# Side-chain choices in a minibinder against a 2'-5' RNA ligase family protein

The site on this 2'-5' RNA ligase family protein from Bacteroidota poses a mixed chemical problem. Its strands present aromatic and aliphatic side chains, while its loops offer charged groups and backbone hydrogen-bonding partners. A binder has to cover the first kind of surface without leaving the second buried and unpaired.

Target sequence: MNNAATHSMFYIAVLCPPEIDNKIQAHKVWMRERFACTVAMKSPAHITLIPPFWLANEREQILINTLHSLNTSVQSFTIQLKNFSHFSNKVIFAAVEENHVLGSLRKATEDHFITVFHDSIKPDDRPFHPHVTIANRDIKPGDFNKAWAHFEKLDYEQSFPASKISLLKLSPAKWNVIAEQTF

Starting design, a helical minibinder of 69 residues: SAFKREAKSLPAAVRASDDEAVLQQLEARLNRFIERASKNGFNGLTEDDLLEIEDAQAEAMRKIKRLQQ

The two are predicted to dock like this:
């Protein structure tokens, strides 16, 4: 009997451009080689707008169409990364400096998708903490201090223009970009 | 919650089983869980919970394929 999956997993994000992606992926490789951290390797470098959700496979085209119908007053803006930080002993990331336009983009994107997918995407009322993940919840408890000591002392500053939103779909092994929308 | 407990128990059950019939039942349960979770907006589930469910689906499929050889 073939119990083929009926749903796929997606998320919606602002992707980092190639030069920043290369730097972030090098940090992810460093974490893989030293601490066997692999979860973050599945994604390109990104800032999440709508976290992972499942959607029935037959609704994938509706999801893509919804992205393309996004109409926001947000114009291209600059995102600034500054140094590294962490959430508890679980996540290490490149920090995003405070950015009200990014916050407005996230809210507009969330509201737009909820209008069509209110049964699959719910409002997230937690504070928005944008970040670019390097290691995601697969750091062994004994490894965190050693890993963080490495990142804590690094100076990192880089900025990039944000002008599009990307929709990603999980396949075996990795997240793939399946649609994008310029804003 | 019962929903959060099921999100943890299904992956554990897939890891613990090498019985094809049990694994096929677990695949069906995973599909129903995902349908319910998507309808309820993942209330109480973290990104880690969702990824563990996806990994459990992949593992069940790999185990079934191996057992059918």
């Amino acid at each position: 009997m073939n119990n083929a999956a009926t749903h796929s997993m997606f998320y919606i994000a602002v992707l980092c451009p190639p030069e920043i992606d290369n730097k972030i992926q090098a940090h992810k490789v460093w974490m893989r080689e030293r601490f066997a951290c692999t979860v973050a390797m599945k994604s390109p470098a990104h800032i999440t707008l709508i976290p992972p959700f499942w959607l029935a496979n037959e609704r994938e085209q509706i999801l893509i169409n919804t992205l393309h119908s996004l109409n926001t007053s947000v114009q291209s803006f600059t995102i600034q990364l500054k140094n590294f930080s962490h959430f508890s002993n679980k996540v290490i990331f490149a920090a995003v400096e405070e950015n009200h336009v990014l916050g407005s983009l996230r809210k507009a994107t969330e509201d737009h998708f909820i209008t069509v997918f209110h049964d699959s995407i719910k409002p997230d009322d937690r504070p928005f903490h944008p970040h670019v993940t390097i290691a995601n919840r697969d750091i062994k408890p004994g490894d965190f201090n050693k890993a963080w000591a490495h990142f804590e002392k690094l100076d990192y500053e880089q900025s990039f223009p944000a002008s599009k939103i990307s929709l990603l779909k999980l396949s075996p092994a990795k997240w793939n970009v399946i649609a994008e929308q310029t804003f | 919650s019962a929903f959060k407990r099921e999100a943890k128990s299904l992956p554990a059950a897939v890891r613990a089983s090498d019985d094809e019939a049990v694994l096929q039942q677990l695949e069906a349960r995973l599909n129903r869980f995902i349908e319910r979770a998507s309808k309820n907006g993942f209330n109480g589930l973290t990104e880690d919970d969702l990824l563990e469910i996806e990994d459990a689906q992949a593992e069940a499929m790999r185990k079934i394929k191996r057992l059918q050889q």

Nothing here rests on measurement, and every structure and outcome is a prediction. Each round makes one or more substitutions in the parent, meaning the best binder so far, and is compared with it.

## Helix 3 and the target's strands

Round 1 makes Phe42→Gly + Ile53→Val. Binder Phe42, in the loop before helix 3, lies against target Phe53 and Trp54, and binder Ile53, in helix 3, touches the same tryptophan. For binding the target, the pair is predicted to be detrimental, and the parent stays. The variant cannot be placed reliably on the target. Glycine removes a ring and may loosen the loop, but this round does not separate the two substitutions.

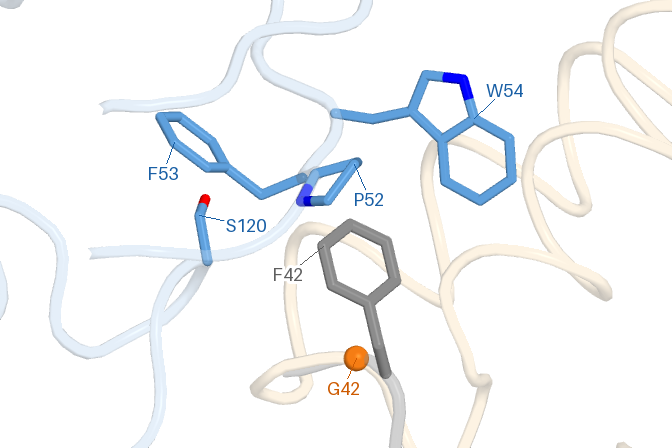
Phe42→Gly laid onto the parent's pose near target Pro52, Phe53, Trp54 and Ser120, with the old side chain gray, the new one orange and the target's residues blue. Each close-up shows one of several predicted models, with close polar atoms joined by dashes; some don't hold up in repeat predictions, and the text doesn't count them.

Round 2 assesses Gln57→Arg in helix 3, where the glutamine only grazes target Ala5. The variant is predicted to outperform the parent by a wide margin and replaces it. The arginine hydrogen-bonds to the backbone of target His7, so its longer reach plausibly anchors this end of the helix. Other contacts rearrange too: binder Leu51 gains target Pro52 and Arg137, while binder Asp55 loses its salt bridge to target Lys42.

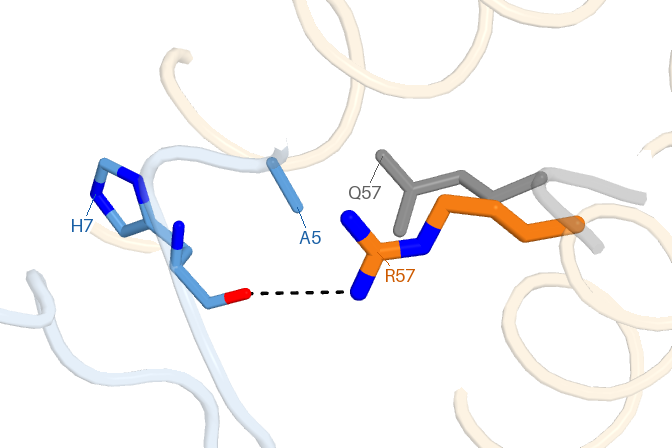
Gln57→Arg beside target Ala5 and His7.

Round 3 combines Gln24→Asp + Glu54→Gln. Binder Gln24, in helix 2, brushes target Asn3. Binder Glu54, in helix 3, rests against target Met9, Trp54 and Leu170 and hydrogen-bonds to the tryptophan. Compared with the parent, the variant shows a large loss of predicted affinity and is dropped. No dependable bound arrangement emerges. An amide may accept that hydrogen bond less well than a carboxylate, although the aspartate could also contribute.

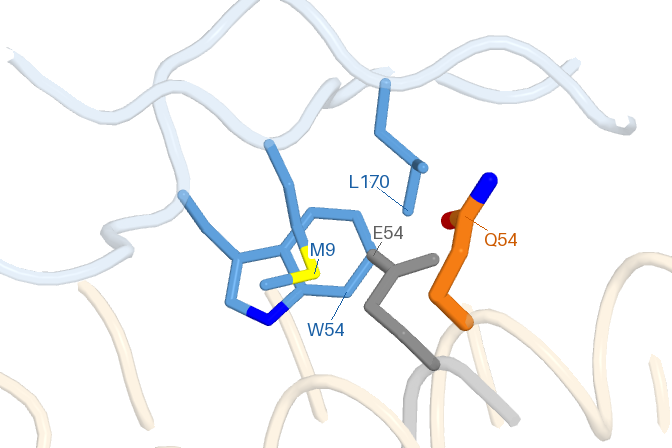
Glu54→Gln with target Met9, Trp54 and Leu170.

## Both helices and their connecting loop

Round 4 introduces Glu27→Tyr + Gly41→Ala. Binder Glu27, in helix 2, has marginal contact with target Asn3, and binder Gly41, in the loop, shares a backbone-to-backbone hydrogen bond with target Asp119. With both built in, the target is expected to find the binder a tighter partner, and both carry forward. The alanine keeps the hydrogen bond and adds packing against Asp119, while the tyrosine only skims target Asn3 and Ala5. Neither can be credited from this round alone.

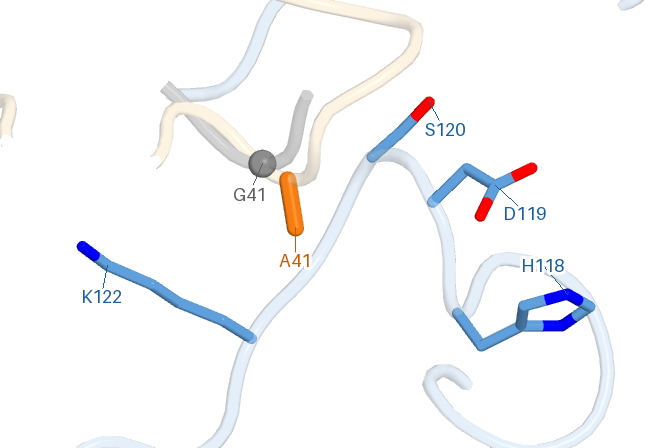
Gly41→Ala near target His118, Asp119, Ser120 and Lys122.

Round 5 makes Phe3→Met + Glu54→Met. Binder Phe3, in helix 1, has no lasting target contact, whereas binder Glu54 touches target Met9 and Leu170 and hydrogen-bonds to target Trp54. As far as predicted binding goes, the pair is strongly detrimental and is discarded. The variant's position on the target is uncertain. Methionine is a poor hydrogen-bond acceptor, which fits round 3, but a disturbance of helix 1 cannot be excluded.

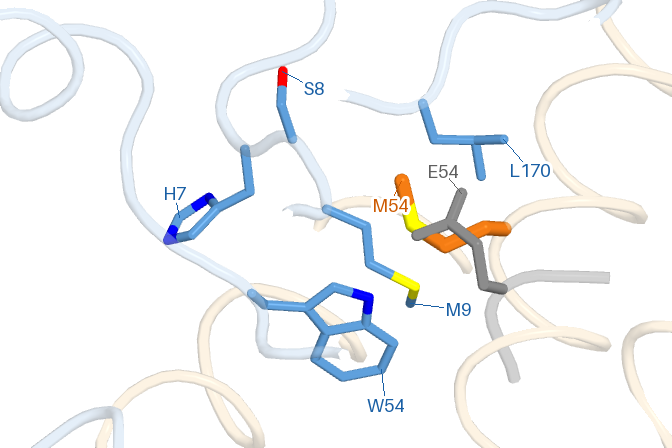
Glu54→Met among target His7, Ser8, Met9, Trp54 and Leu170.

Round 6 assesses Leu51→Phe in helix 3, where the leucine meets target Pro52 and Arg137. The variant is predicted to perform like the parent, which stays. The ring keeps both contacts and also reaches target Met9 and Trp175. Losses elsewhere, including the salt bridge from binder Glu52 to target Arg137, may cancel the extra packing.

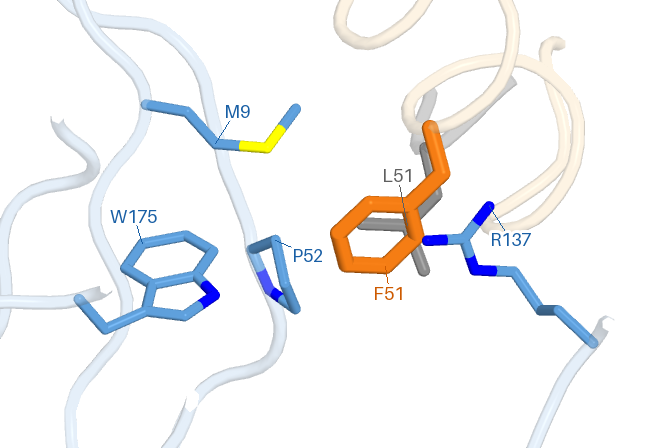
Leu51→Phe with target Met9, Pro52, Arg137 and Trp175.

Round 7 tries Asn31→Met in helix 2. The asparagine hydrogen-bonds to the backbone of target Asn3 and touches target Ala5. Relative to the parent, computed affinity is essentially unchanged, and asparagine remains. Methionine lies along target Ala5 and Thr6, and binder Tyr27 takes over the backbone hydrogen bond, which may compensate.

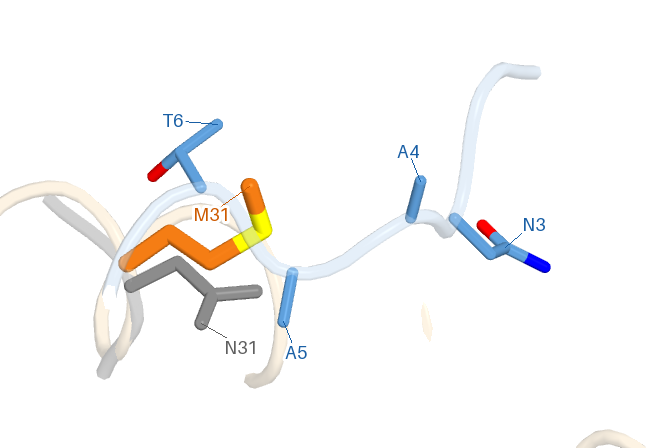
Asn31→Met along target Asn3, Ala4, Ala5 and Thr6.

Round 8 makes Glu47→Gln early in helix 3, where the glutamate sits against target Pro51 and Pro52. The target is expected to find this binder an unchanged partner, so the parent stands. Glutamine still touches Pro51 and hydrogen-bonds to the backbone of Pro52, suggesting that a negative charge is dispensable here.

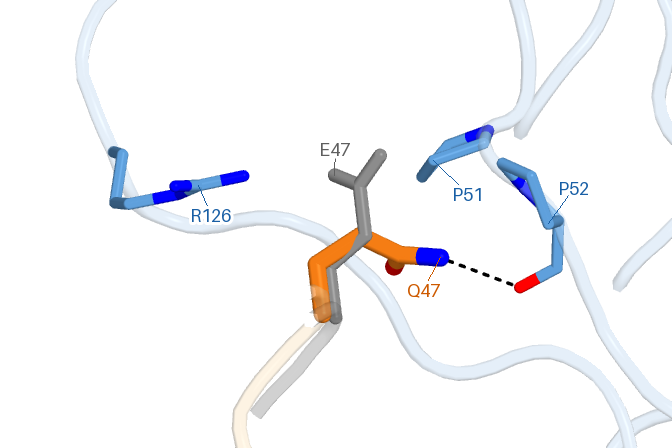
Glu47→Gln near target Pro51, Pro52 and Arg126.

## Helix 2 and neighbouring contacts

Round 9 introduces Ala28→Leu in helix 2, where alanine scarcely reaches target Asn3. For predicted binding the substitution is neutral, and it is not kept. Leucine makes fuller contact with Asn3, but a hydrocarbon probably gains little from covering a polar residue near the chain's end.

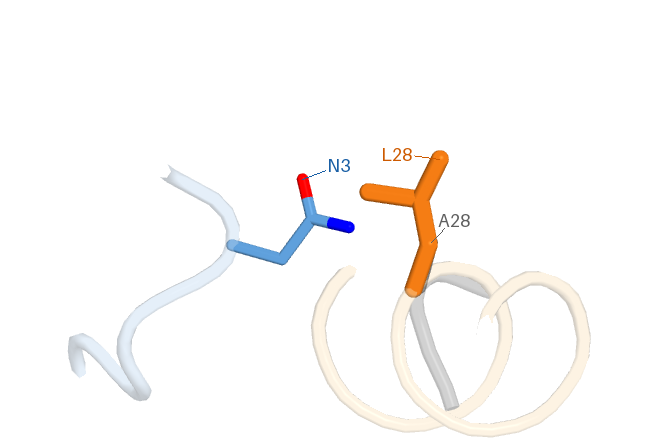
Ala28→Leu beside target Asn3.

Round 10 assesses Ile34→Phe + Glu47→Val. Binder Ile34, in helix 2, fits against target His7 and Trp54, and binder Glu47 against target Pro51 and Pro52. The variant is predicted to underperform the parent badly and is dropped. Its bound position is unresolved. The ring may crowd the isoleucine's space, and valine gives up a polar group, so either could be responsible.

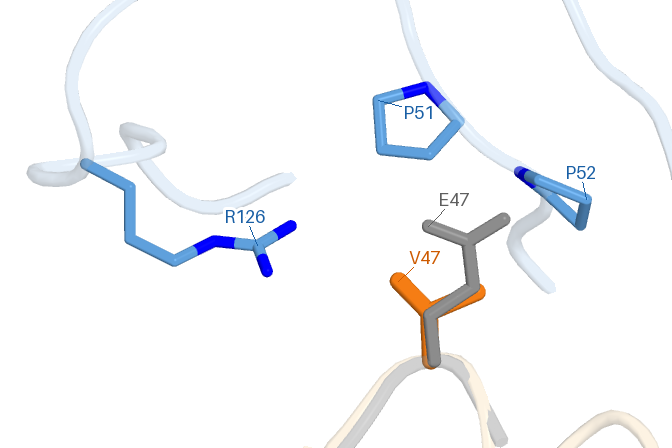
Glu47→Val laid onto the parent's pose near target Pro51, Pro52 and Arg126.

Round 11 is the reversal Ala41→Gly, at the loop residue that both touches target Asp119 and bonds to its backbone. Compared with the parent, the variant shows about the same predicted affinity, and alanine stays. Glycine retains only faint contact with target Asp119 and Lys122. The alanine's contacts therefore seem to count for little, which points to binder Tyr27 as the likelier source of the gain in round 4, though its sparse contacts do not explain why.

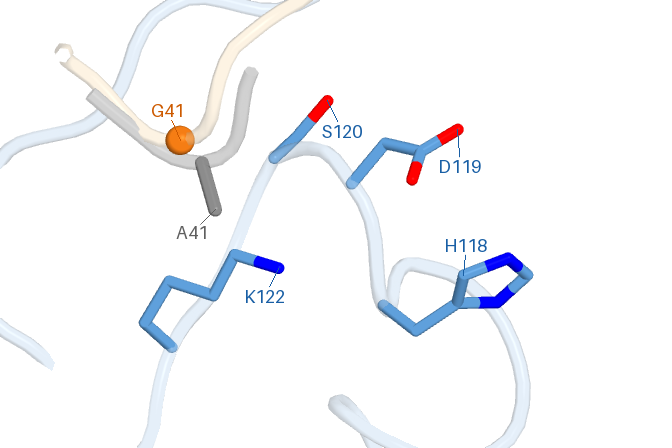
Ala41→Gly near target His118, Asp119, Ser120 and Lys122.

Round 12 flips a charge in helix 2 with Glu35→Lys, where the glutamate leans on target His7. The target is predicted to find the binder neither tighter nor looser, and the parent is retained. Lysine makes the same contact, which probably depends more on the side chain's aliphatic stem than on its charge.

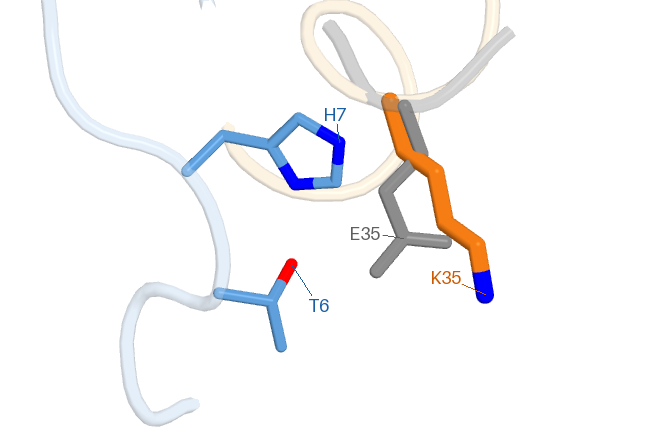
Glu35→Lys beside target Thr6 and His7.

## Around target Trp54 and the nearby prolines

Round 13 makes Ile34→Trp alone, replacing the side chain that meets target His7 and Trp54. The predicted effect on binding is severely detrimental, so isoleucine stays. No trustworthy complex is obtained. Together with round 10, this suggests that the space is too confined for an aromatic ring.

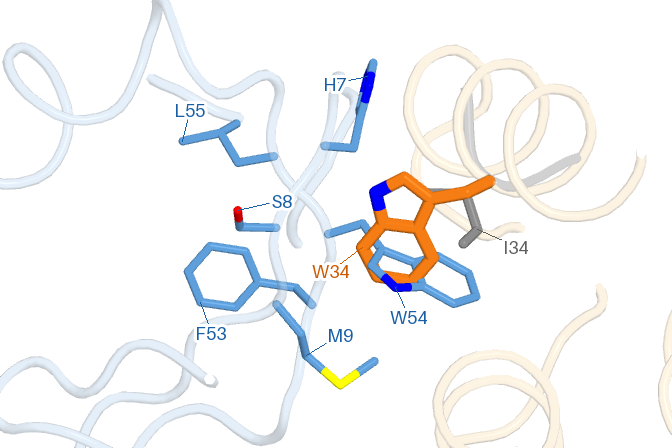
Ile34→Trp laid onto the parent's pose among target His7, Ser8, Met9, Phe53, Trp54 and Leu55.

Round 14 assesses Ile53→Val on its own, where the isoleucine contacts target Trp54. The variant is predicted to outperform the parent and succeeds it. Valine keeps the contact, binder Phe33 now reaches the tryptophan, and binder Asn40 gains a backbone hydrogen bond with target Asp119. Meanwhile binder Phe42 leaves target Phe53, Trp54 and Ser120. The smaller side chain may let the helices settle better around the tryptophan. The result also implicates Phe42→Gly in the loss in round 1, although the parent differed there.

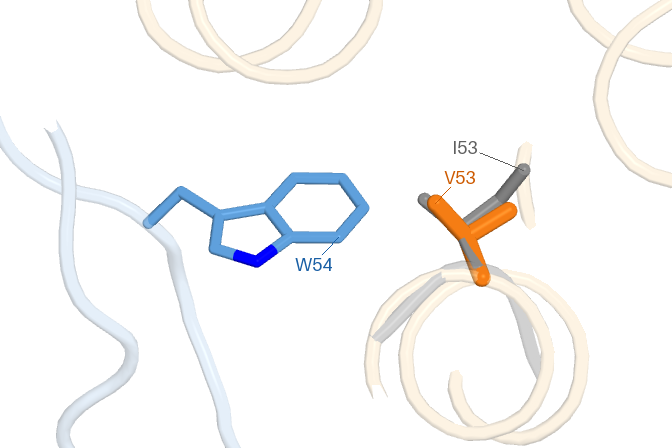
Ile53→Val against target Trp54.

Round 15 tries Glu47→Asp. In this parent, the glutamate touches target Pro52 and forms a salt bridge with target Arg126. By comparison, the variant shows no appreciable change in modelled affinity and is not adopted. Aspartate preserves the salt bridge and shifts its packing to target Pro51, so a shorter side chain appears to be tolerated.

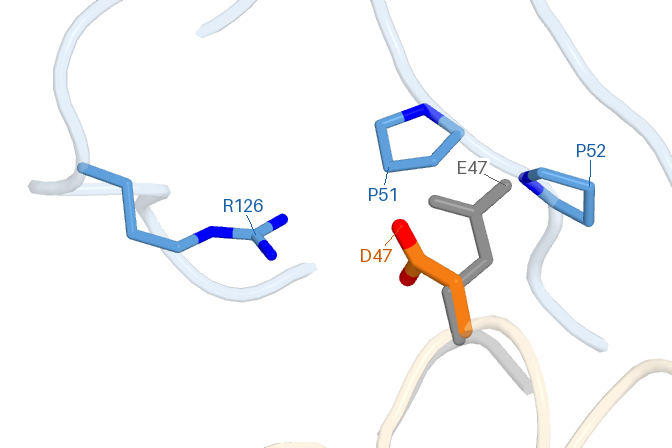
Glu47→Asp near target Pro51, Pro52 and Arg126.

Round 16 introduces Leu50→Tyr in helix 3, where leucine rests on target Trp54. With tyrosine in place, the target is expected to find the binder much the same partner, and leucine remains. The ring adds target Met9 and Phe53 to that contact. The broader packing does not explain the neutral result, though a cost of burying the hydroxyl might offset it.

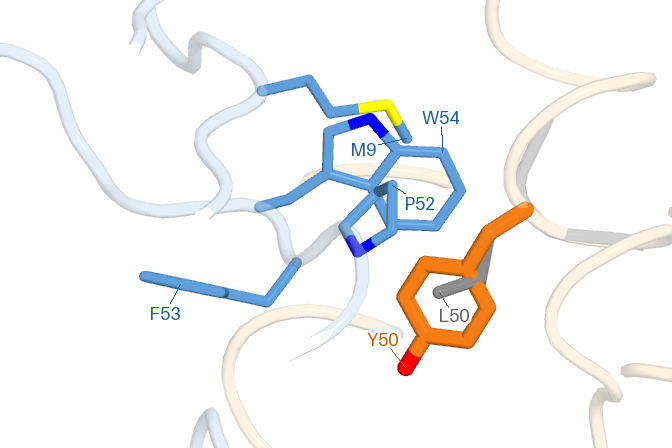
Leu50→Tyr with target Met9, Pro52, Phe53 and Trp54.

Round 17 combines Glu54→Trp + Asp55→Tyr in helix 3. The glutamate contacts target Met9 and Leu170 and hydrogen-bonds to target Trp54, while the aspartate forms a salt bridge with target Arg137. For predicted binding, the pair is highly detrimental and is rejected. The new tryptophan spreads as far as target Ser171 and Pro172, and the tyrosine meets target Lys42, but both polar interactions vanish. The binder shifts, and its Phe33, Ala37 and Ser38 come away from target Trp54. Added bulk and lost polar pairing probably displace it.

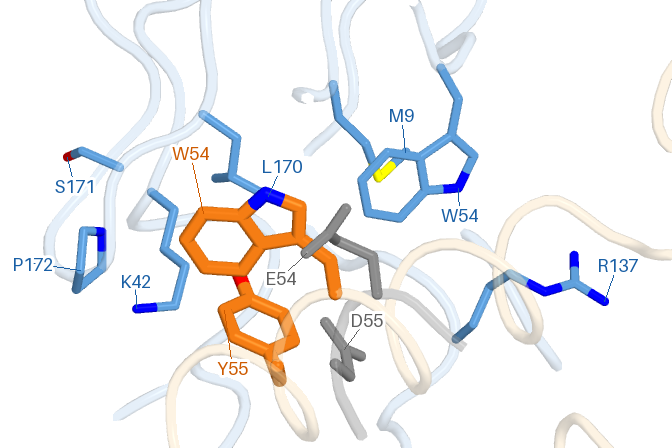
Glu54→Trp + Asp55→Tyr among target Met9, Lys42, Trp54, Arg137, Leu170, Ser171 and Pro172.

Round 18 assesses Val53→Leu, where valine sits against target Trp54. The variant is predicted to underperform the parent, so valine stays. Leucine still touches the tryptophan, and binder Phe42 regains its earlier contacts, but binder Phe33 loses target Trp54 and binder Ile34 loses target His7. This partly undoes round 14, consistent with a larger side chain holding helix 2 away.

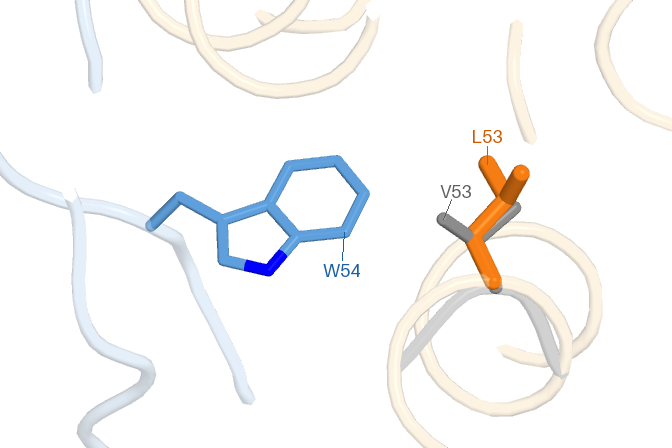
Val53→Leu against target Trp54.

## The whole interface

The best design overall comes from round 14. It carries Glu27→Tyr + Gly41→Ala + Ile53→Val + Gln57→Arg, has a confidently modelled interface, and is predicted to bind far better than the starting design.

Final sequence: SAFKREAKSLPAAVRASDDEAVLQQLYARLNRFIERASKNAFNGLTEDDLLEVEDARAEAMRKIKRLQQ

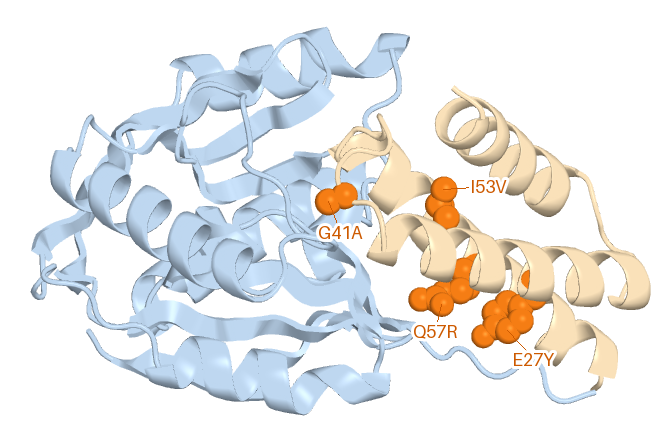
The final complex, with the target pale blue, the binder pale orange and side chains that differ from the start as orange spheres.

The predictions favor a binder that fits closely around target Trp54, using its own Phe33, Ile34, Ala37, Ser38, Leu50 and Val53. Binder position 53 does better with valine than with isoleucine or leucine. Two polar anchors accompany this packing: binder Arg57 bonds to the backbone of target His7, and binder Glu54 to target Trp54. Every variant lacking that glutamate fares far worse, though each also carries a second substitution.

At the edges, acidic residues in helix 3 pair with target Lys90, Arg126 and Arg137, and tyrosine appears useful at binder position 27. The single substitutions tried at binder positions 28, 31, 35, 41 and 47 make little predicted difference, and larger rings at 50 and 51 add contacts without benefit. The predictions argue against aromatic bulk at binder position 34 and, less directly, against replacing binder Glu54 or reducing binder Phe42 to glycine.